Fitting a minibinder to a DUF2087 domain

A phenylalanine on one of the target's helices sits where two parts of a small binder meet, touched by the binder's helix and by its last strand. That strand also pairs, backbone to backbone, with a strand near the target's N-terminus. The target is a DUF2087 domain-containing protein from Rhodobacterales, and the binder has 70 residues. Every structure and binding effect described here is computed, and none has been measured.

Target: MSRDLNALYIADLSAFARTLRDDLTGQGANPPGHQVMLGLIARAAGFRNYQQLRADASPPALSKAVARALRYFDDQGRLTSWPAQTRLQALCLWRFWAGLLPGRDYREAEISDALKDWHLFGDHVLLRRSLIDHRLMTRATDGSWYRRVEQAPPPEALAMIRADLRSRVT

Starting binder: DDEELLEELAELLMLLLGIDEKDADIRISEDKKRVRIKSKNARIYINFKNKLIYIEVEDDGYTEFEIFFS

Co-folded model of the target and the binder:
């Protein structure tokens, strides 16, 4: 089963809500089908249709750093080795950040299991610590919960996130 | 105000995704700035503190939106 992640910015939340309300009012009875639903979200976000959202919501063209960081992932989106450069480490971690659900409290074991599934060099502790050090994840002092830090990805991070899809931890 | 907009967005997104309130787990934070809605095949998370709307629909696959606003 494939994932299709759309990460985007909007300037005006009230306009988003107003456009969506107007479009749903004109839709008629009952919820729209999948394709129409995608189009309505895209219109609320300021795009003509879903196809434009997919093409135009993309970050700037891949930088050298993004291209290098992506080479550390296999064709299933698993991190194969840990880059030596801190900038590349940070870019790789954004893919793990995107794999976590927003607004979810995770137990440590759940984070550890997700990280074990997402990399190949057997050091989930390093990755968990790195997520916290880069302020992509936070935790309770006693370790009773871990949470994704909600923040808009910078353009290079968005490029990392959009280049591949991973299963989200529920 | 923010609370009214949050409630309207939650209602609009539930209508958009065909989520029936009786079939959904709806949780609203004490400060009324966060709403989480989970149904059989969809999830919605709205967070006005961190300025995020998240929408997940499971159909033939997963389609997800992470919408950031200012």
């Amino acid at each position: 089963m494939s994932r299709d992640l759309n990460a985007l910015y909007i300037a005006d939340l009230s306009a988003f809500a107003r456009t969506l309300r107007d479009d749903l009012t004109g839709q008629g009875a009952n919820p729209p089908g999948h394709q129409v639903m995608l189009g309505l979200i895209a219109r609320a976000a300021g795009f003509r249709n879903y196809q434009q959202l997919r093409a135009d919501a993309s970050p700037p063209a891949l930088s050298k750093a993004v291209a290098r960081a992506l080479r550390y992932f296999d064709d299933q989106g698993r991190l194969t080795s840990w880059p030596a450069q801190t900038r590349l480490q940070a870019l790789c971690l954004w893919r793990f950040w995107a794999g976590l659900l927003p607004g979810r409290d995770y137990r440590e074991a759940e984070i550890s299991d997700a990280l074990k599934d997402w990399h190949l060099f057997g050091d989930h502790v390093l990755l968990r610590r790195s997520l916290i050090d880069h302020r992509l994840m936070t935790r309770a002092t006693d370790g009773s919960w871990y949470r994704r830090v909600e923040q808009a990805p910078p353009p290079e991070a968005l490029a990392m996130i959009r280049a591949d899809l991973r299963s989200r931890v529920t | 105000d923010d609370e009214e907009l949050l409630e309207e967005l939650a209602e609009l997104l539930m209508l958009l995704l065909g989520i029936d309130e009786k079939d959904a787990d709806i949780r609203i934070s004490e400060d009324k700035k966060r709403v989480r809605i989970k149904s059989k095949n969809a999830r919605i998370y709205i967070n006005f503190k961190n300025k995020l709307i998240y929408i997940e629909v499971e159909d033939d696959g997963y389609t997800e939106f992470e919408i950031f606003f200012s």

Each step changes the binder and is compared with the reference, the best design so far.

Step 1 makes Y45→V, D59→Q and I67→Q. Y45, on the third strand, lies against target P102 and G103, loop residue D59 hydrogen-bonds to target H34, and I67, on the last strand, packs against target L8, I10 and that phenylalanine, F16. The complex is predicted to be far looser than the reference. No reliable pose emerges. A polar amide among greasy side chains at 67 is a plausible cause, though it is not tested alone.

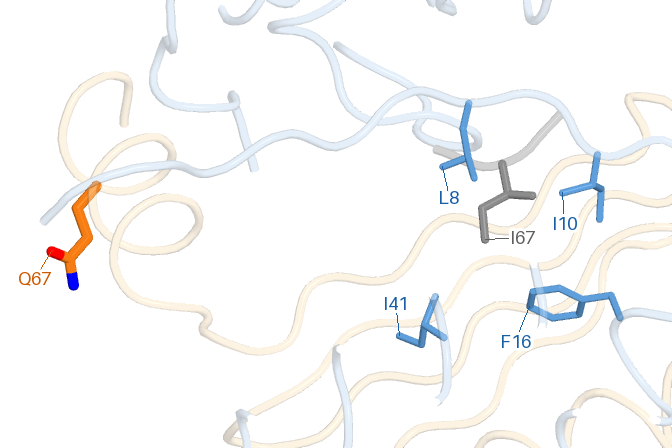
I67→Q laid onto the reference pose near target L8, I10 and F16, with the old side chain gray, the new one orange and target residues blue. In every panel, a dashed line is a polar contact in that particular model; a bond that most other predictions lack is treated as absent in the text.

Step 2 combines L13→I, L15→V and I67→R. On the binder's helix, L13 grazes target L20 and L15 rests on target L24, while I67 fills the patch just described. Predicted binding falls steeply. Again the model cannot settle on a pose. Arginine brings charge to an oily spot, and both new helix residues are beta-branched, which helices tend to dislike.

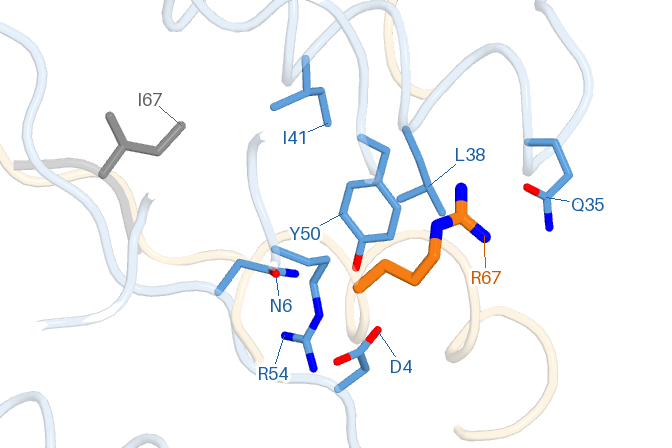
I67→R laid onto the reference pose, with target N6, L38, I41 and Y50.

Step 3 tries two loop changes, E58→T and Y62→L. Both old residues touch target M1, E58 only faintly, and Y62 also makes backbone hydrogen bonds to target S2 and D4. In this variant, binding is expected to be about as strong as in the reference, which stays. T58 makes no lasting contact. L62 leans on target R3 and keeps the backbone bonds, which probably matter more than the ring.

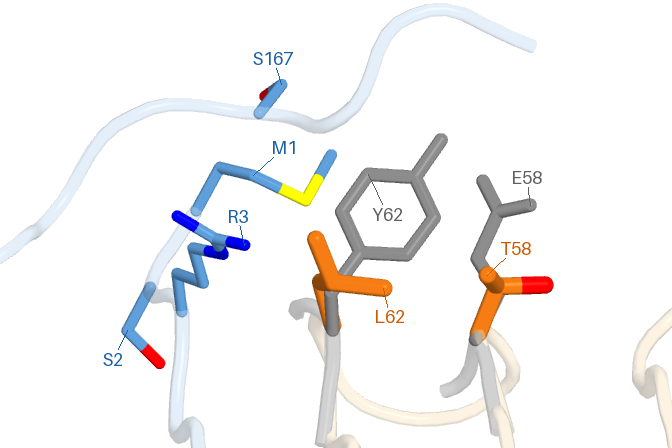
Y62→L and E58→T beside target M1, S2 and R3.

Step 4 brings L16→R, Y45→R and D59→Y. Helix residue L16 nestles among target L20, L24, M37, L40 and I41, while Y45 covers target P102 and G103 and D59 bonds to target H34. For predicted binding, this is a large step backward. There is no trustworthy pose to inspect, but burying a charge at 16 would probably be costly.

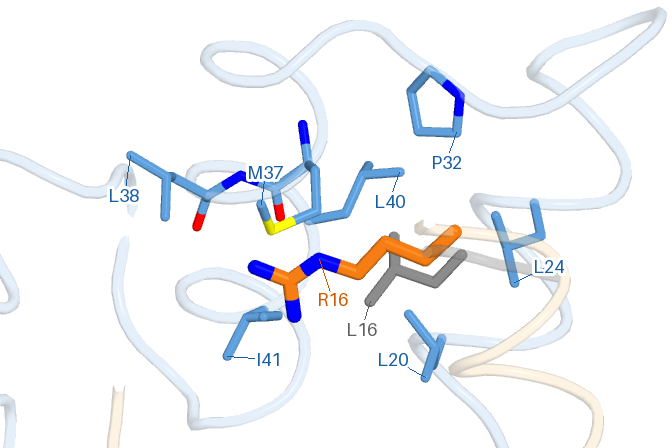
L16→R laid onto the reference pose among target L20, L24, M37, L40 and I41.

Step 5 makes R36→K, F65→Y and E66→D. R36, on the second strand, bonds to the backbone of target G103. On the last strand, F65 packs against target N6, L38, I41 and Y50, and E66 forms a salt bridge with target R148. The modelled complex is looser than the reference. K36 loses the hydrogen bond, Y65 trades target Y50 for L8, and D66 keeps the bridge. The lost bond or a hydroxyl in a mostly nonpolar pocket may be responsible.

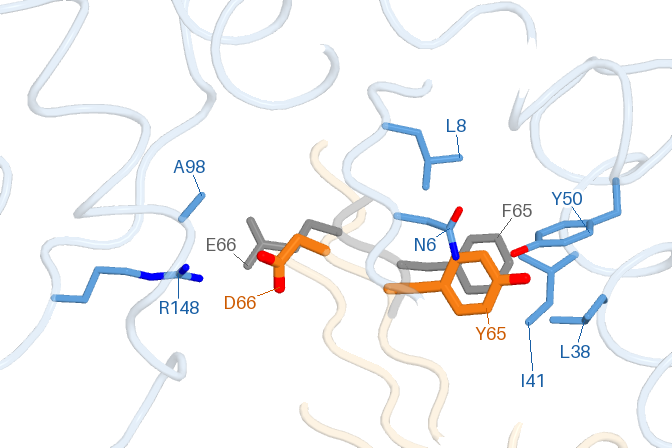
E66→D and F65→Y with target N6, L8, L38, I41, Y50 and R148.

Step 6 pairs L9→E with F69→I. Helix residue L9 touches target L13, F16 and A17, and F69, near the binder's tail, touches target I10 and L13. Computed binding heads sharply downward. No dependable pose appears. Both changes affect one hydrophobic patch, which probably suits neither an acid nor the loss of a ring.

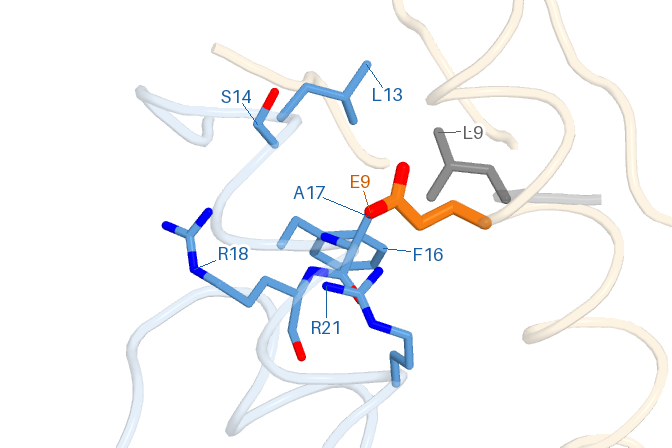
L9→E laid onto the reference pose near target L13, F16 and A17.

Step 7 introduces L15→F and R43→Y. L15 contacts target L24, and R43, on the third strand, just brushes target L101. The variant is predicted to bind more strongly and becomes the reference. F15 reaches beyond L24 to the target's loop at A29, N30 and P31. Y43 packs against target L101 and hydrogen-bonds to the backbone of P102. Either ring may help by covering more surface.

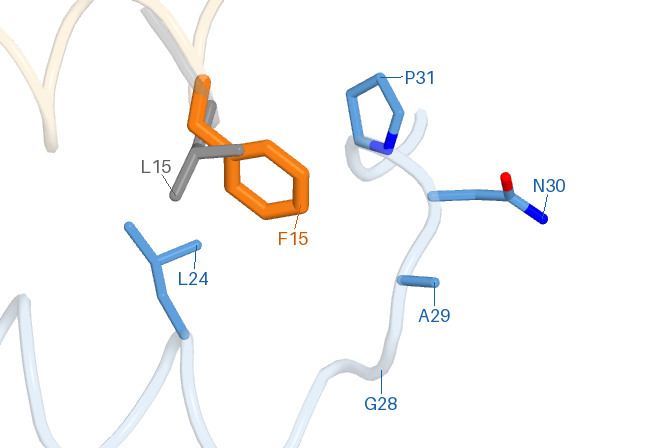
L15→F beside target L24, A29, N30 and P31.

Step 8 tries L13→V and L52→Y. The binder's L13 grazes target L20, and L52, on the fourth strand, touches target P102 and E150. In predicted binding, the pair is a setback. V13 still grazes L20, and Y52 adds a hydrogen bond to target R148. However, binder I53 and V57 lose touch with target F16 and M37, so the new bond may come at the expense of the sheet's fit.

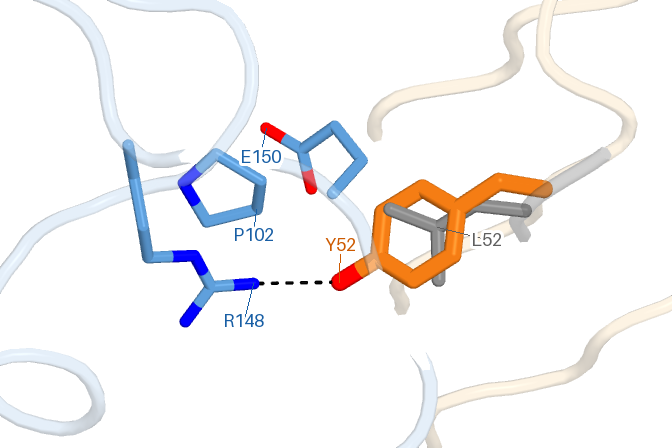
L52→Y with target P102, R148 and E150.

Step 9 makes F15→Q and Y45→N. F15 spans target L24 and the adjoining loop, and Y45 lies on target P102 and G103. The complex is predicted to be about as tight as the reference, which is kept. Q15 retains only L24, N45 scarcely reaches the target, and Y43 loses its contacts. Binder L12 and L16 regain target A17 and L20, which may compensate.

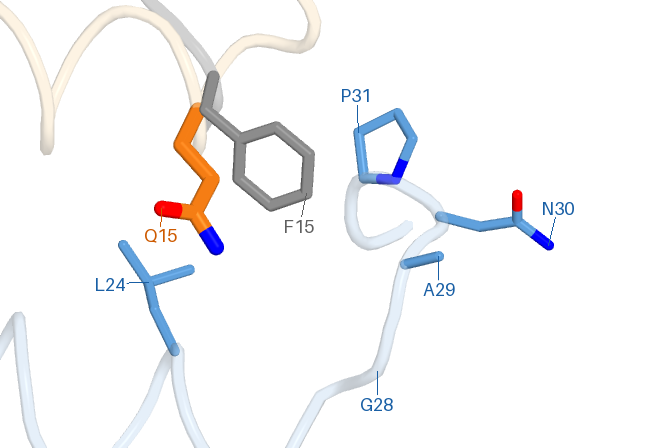
F15→Q beside target L24, A29, N30 and P31.

Step 10 combines F65→W and F68→L on the last strand. F65 occupies the pocket by target L38, I41 and Y50, and F68 touches target Y9, W97 and Q151 through P153. Predicted binding hardly moves, so the reference stands. W65 adds target L8 and L53, while L68 keeps its backbone bonds but packs only against target A152. A gain and a loss may cancel.

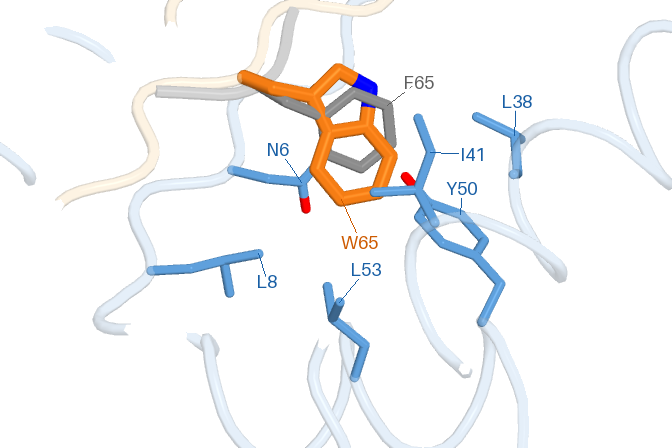
F65→W among target L8, L38, I41, Y50 and L53.

Step 11 brings F15→I, N47→P and I53→R. F15 covers target L24 and the nearby loop, N47 on the third strand skims target E150, and I53 on the fourth touches target F16. This variant's expected binding is far weaker. No convincing pose forms. Proline can disrupt a strand, and arginine is a poor partner for the oily patch around F16, so either could be at fault.

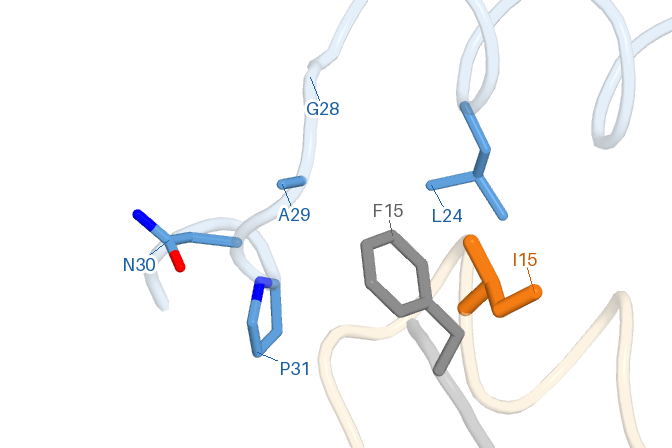
F15→I laid onto the reference pose near target L24, A29, N30 and P31.

Step 12 makes L12→Q and E64→T. Helix residue L12 rests against target L20, R21 and L24. E64, on the last strand, forms a salt bridge with target R3 and backbone bonds with D4 and N6. The pair improves predicted binding and is carried forward. Q12 keeps the same neighbors, and T64 keeps the backbone bonds and hydrogen-bonds to R3, whose salt bridge passes to binder E56. Threonine favors strands, and glutamine may suit a spot beside an arginine, but their contributions cannot be separated.

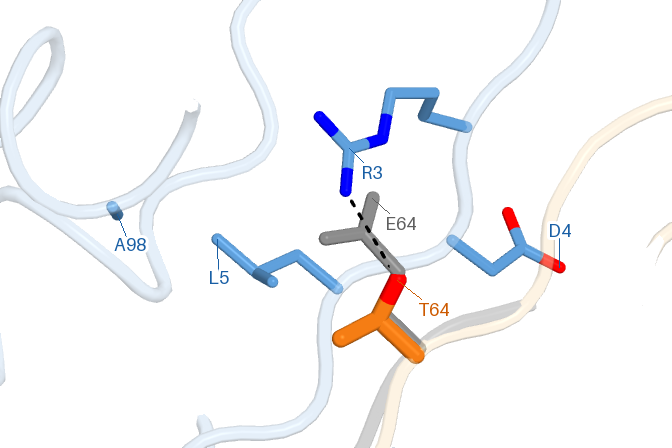
E64→T with target R3, D4 and L5.

Step 13 joins L52→Y and F65→W. L52 touches target P102, and F65 touches target N6, L38, I41, Y50 and L53. The complex is computed to be looser than the reference. Y52 again bonds to target R148, W65 swaps target Y50 and L53 for M37, and binder L5 and L9 slip off target L13. Both variants with Y52 lose ground, which casts suspicion on it without isolating it.

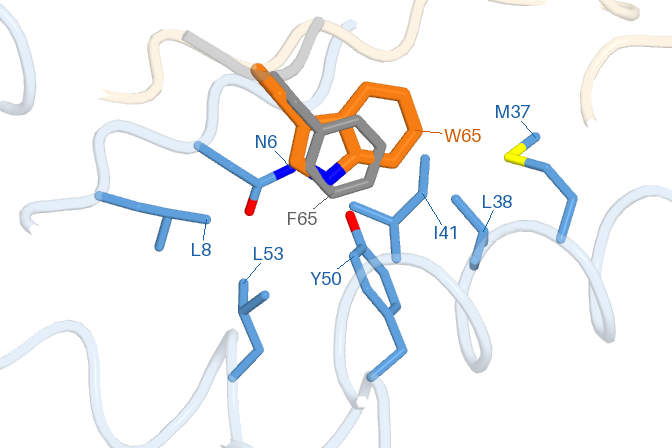
F65→W among target M37, L38, I41, Y50 and L53.

Step 14 tries Y45→Q and F69→L. Y45 covers target P102 and G103, and F69 packs against target I10 and L13. Predicted binding drops a long way. Q45 bonds to the backbone of P102 as Y43 loses that bond, and L69 keeps the same partners, so the contacts hardly explain so large a fall. Since asparagine at 45 is tolerated in step 9, the missing ring at 69 is the likelier suspect.

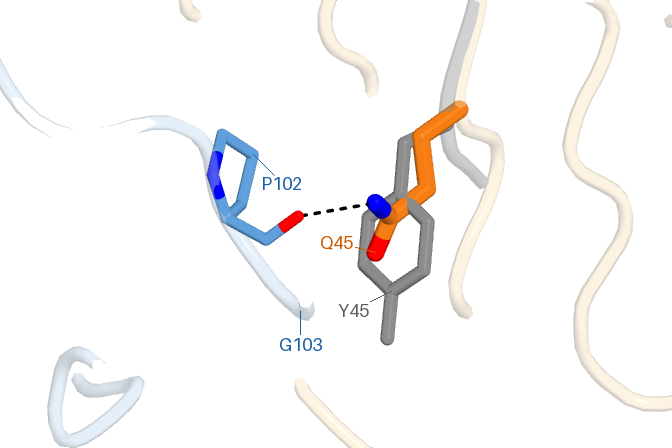
Y45→Q beside target P102 and G103.

Step 15 makes Y62→G, E66→Q and F69→W. Y62 touches target M1 and R3, E66 bridges to target R148 but sits near the like-charged E150, and F69 rests on target I10 and L13. The variant's modelled binding is stronger, making it the new reference. G62 makes backbone bonds to target R3 and D4. Q66 hydrogen-bonds to R148 and the backbone of target A98, and W69 sets a larger ring on the same patch. Relief of charge repulsion and broader packing may both contribute.

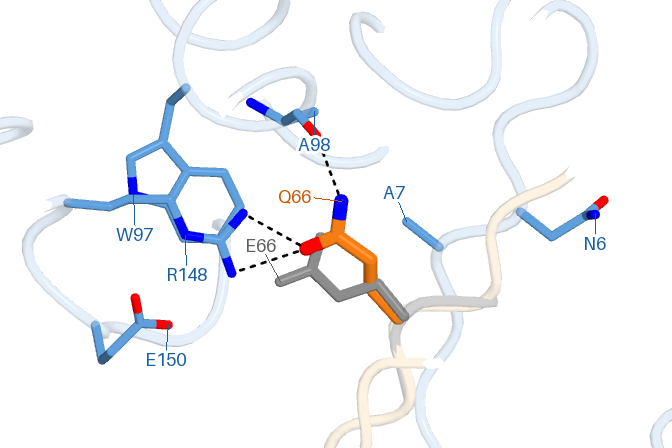
E66→Q with target A7, A98, R148 and E150.

Step 16 pairs F15→R with E56→F. F15 lies along target L24 and the loop from Q27 to P31, and E56, on the fourth strand, now only brushes target S2 and L101. For predicted binding, this is neither a clear gain nor a clear loss, and the reference stays. R15 bonds to the backbone of target L24 and G28, perhaps making up for the ring's packing. F56 makes little contact.

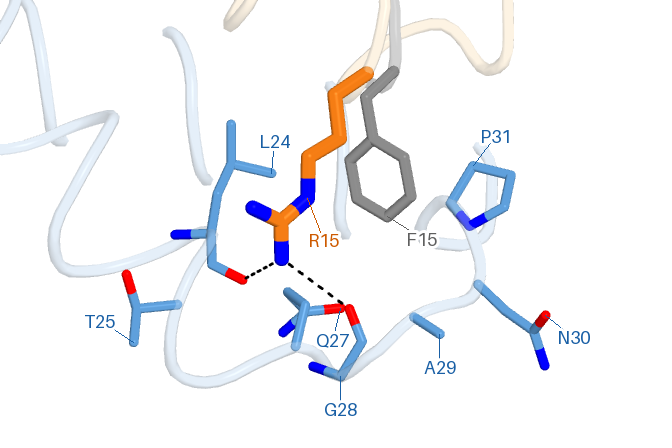
F15→R with target L24, G28 and the neighboring loop.

Step 17 makes E8→A and L9→F on the helix. E8 forms a salt bridge with target R21, and L9 packs against target L13, F16 and A17. Expected binding goes down. A8 loses the bridge and F9 finds no new partners, while binder L5 and Q12 come off target L13 and L20. The missing charge pair or a helix nudged by the bulkier ring could explain it.

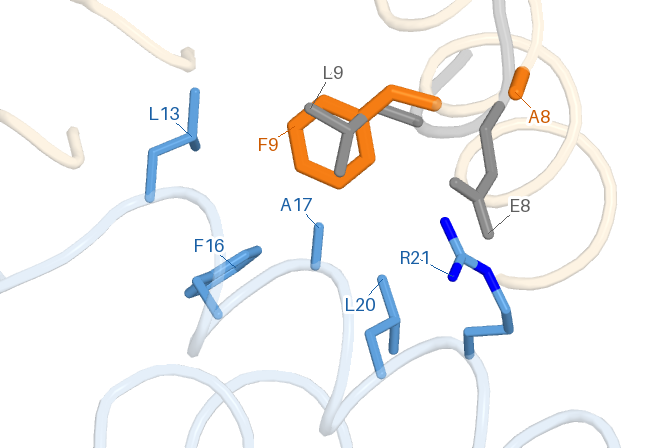
L9→F and E8→A with target L13, F16, A17 and R21.

The best design is the one from step 15, carrying L12→Q, L15→F, R43→Y, Y62→G, E64→T, E66→Q and F69→W. It is predicted to bind far better than the start, with a confidently modelled interface.

Final binder: DDEELLEELAEQLMFLLGIDEKDADIRISEDKKRVRIKSKNAYIYINFKNKLIYIEVEDDGGTTFQIFWS

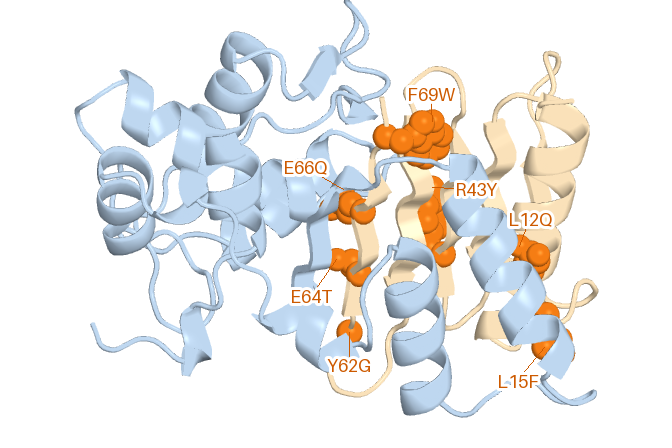
The whole final complex, with the target pale blue, the binder pale orange and side chains that differ from the start as orange spheres.

The predictions favor a binder that pairs its last strand with the target's backbone from D4 to I10 and covers the adjoining helices with nonpolar side chains. Binder L9, I53 and I67 surround target F16, L16 meets target M37, L40 and I41, and F65 fills the pocket by target L38 and Y50. A large aromatic at 69 appears to suit target I10 and L13.

Around that core, the predictions favor an acid at 8 facing target R21 and neutral polar residues at 12, 64 and 66. Tyrosine at 43 suits target L101 and P102, though its contacts seem dispensable, and positions 15 and 62 accept varied side chains. Because the changes come in groups, each preference is an inference. The choices to avoid are charge at 9, 16, 53 or 67, a polar amide at 67, tyrosine at 52, and a smaller aliphatic residue at 69.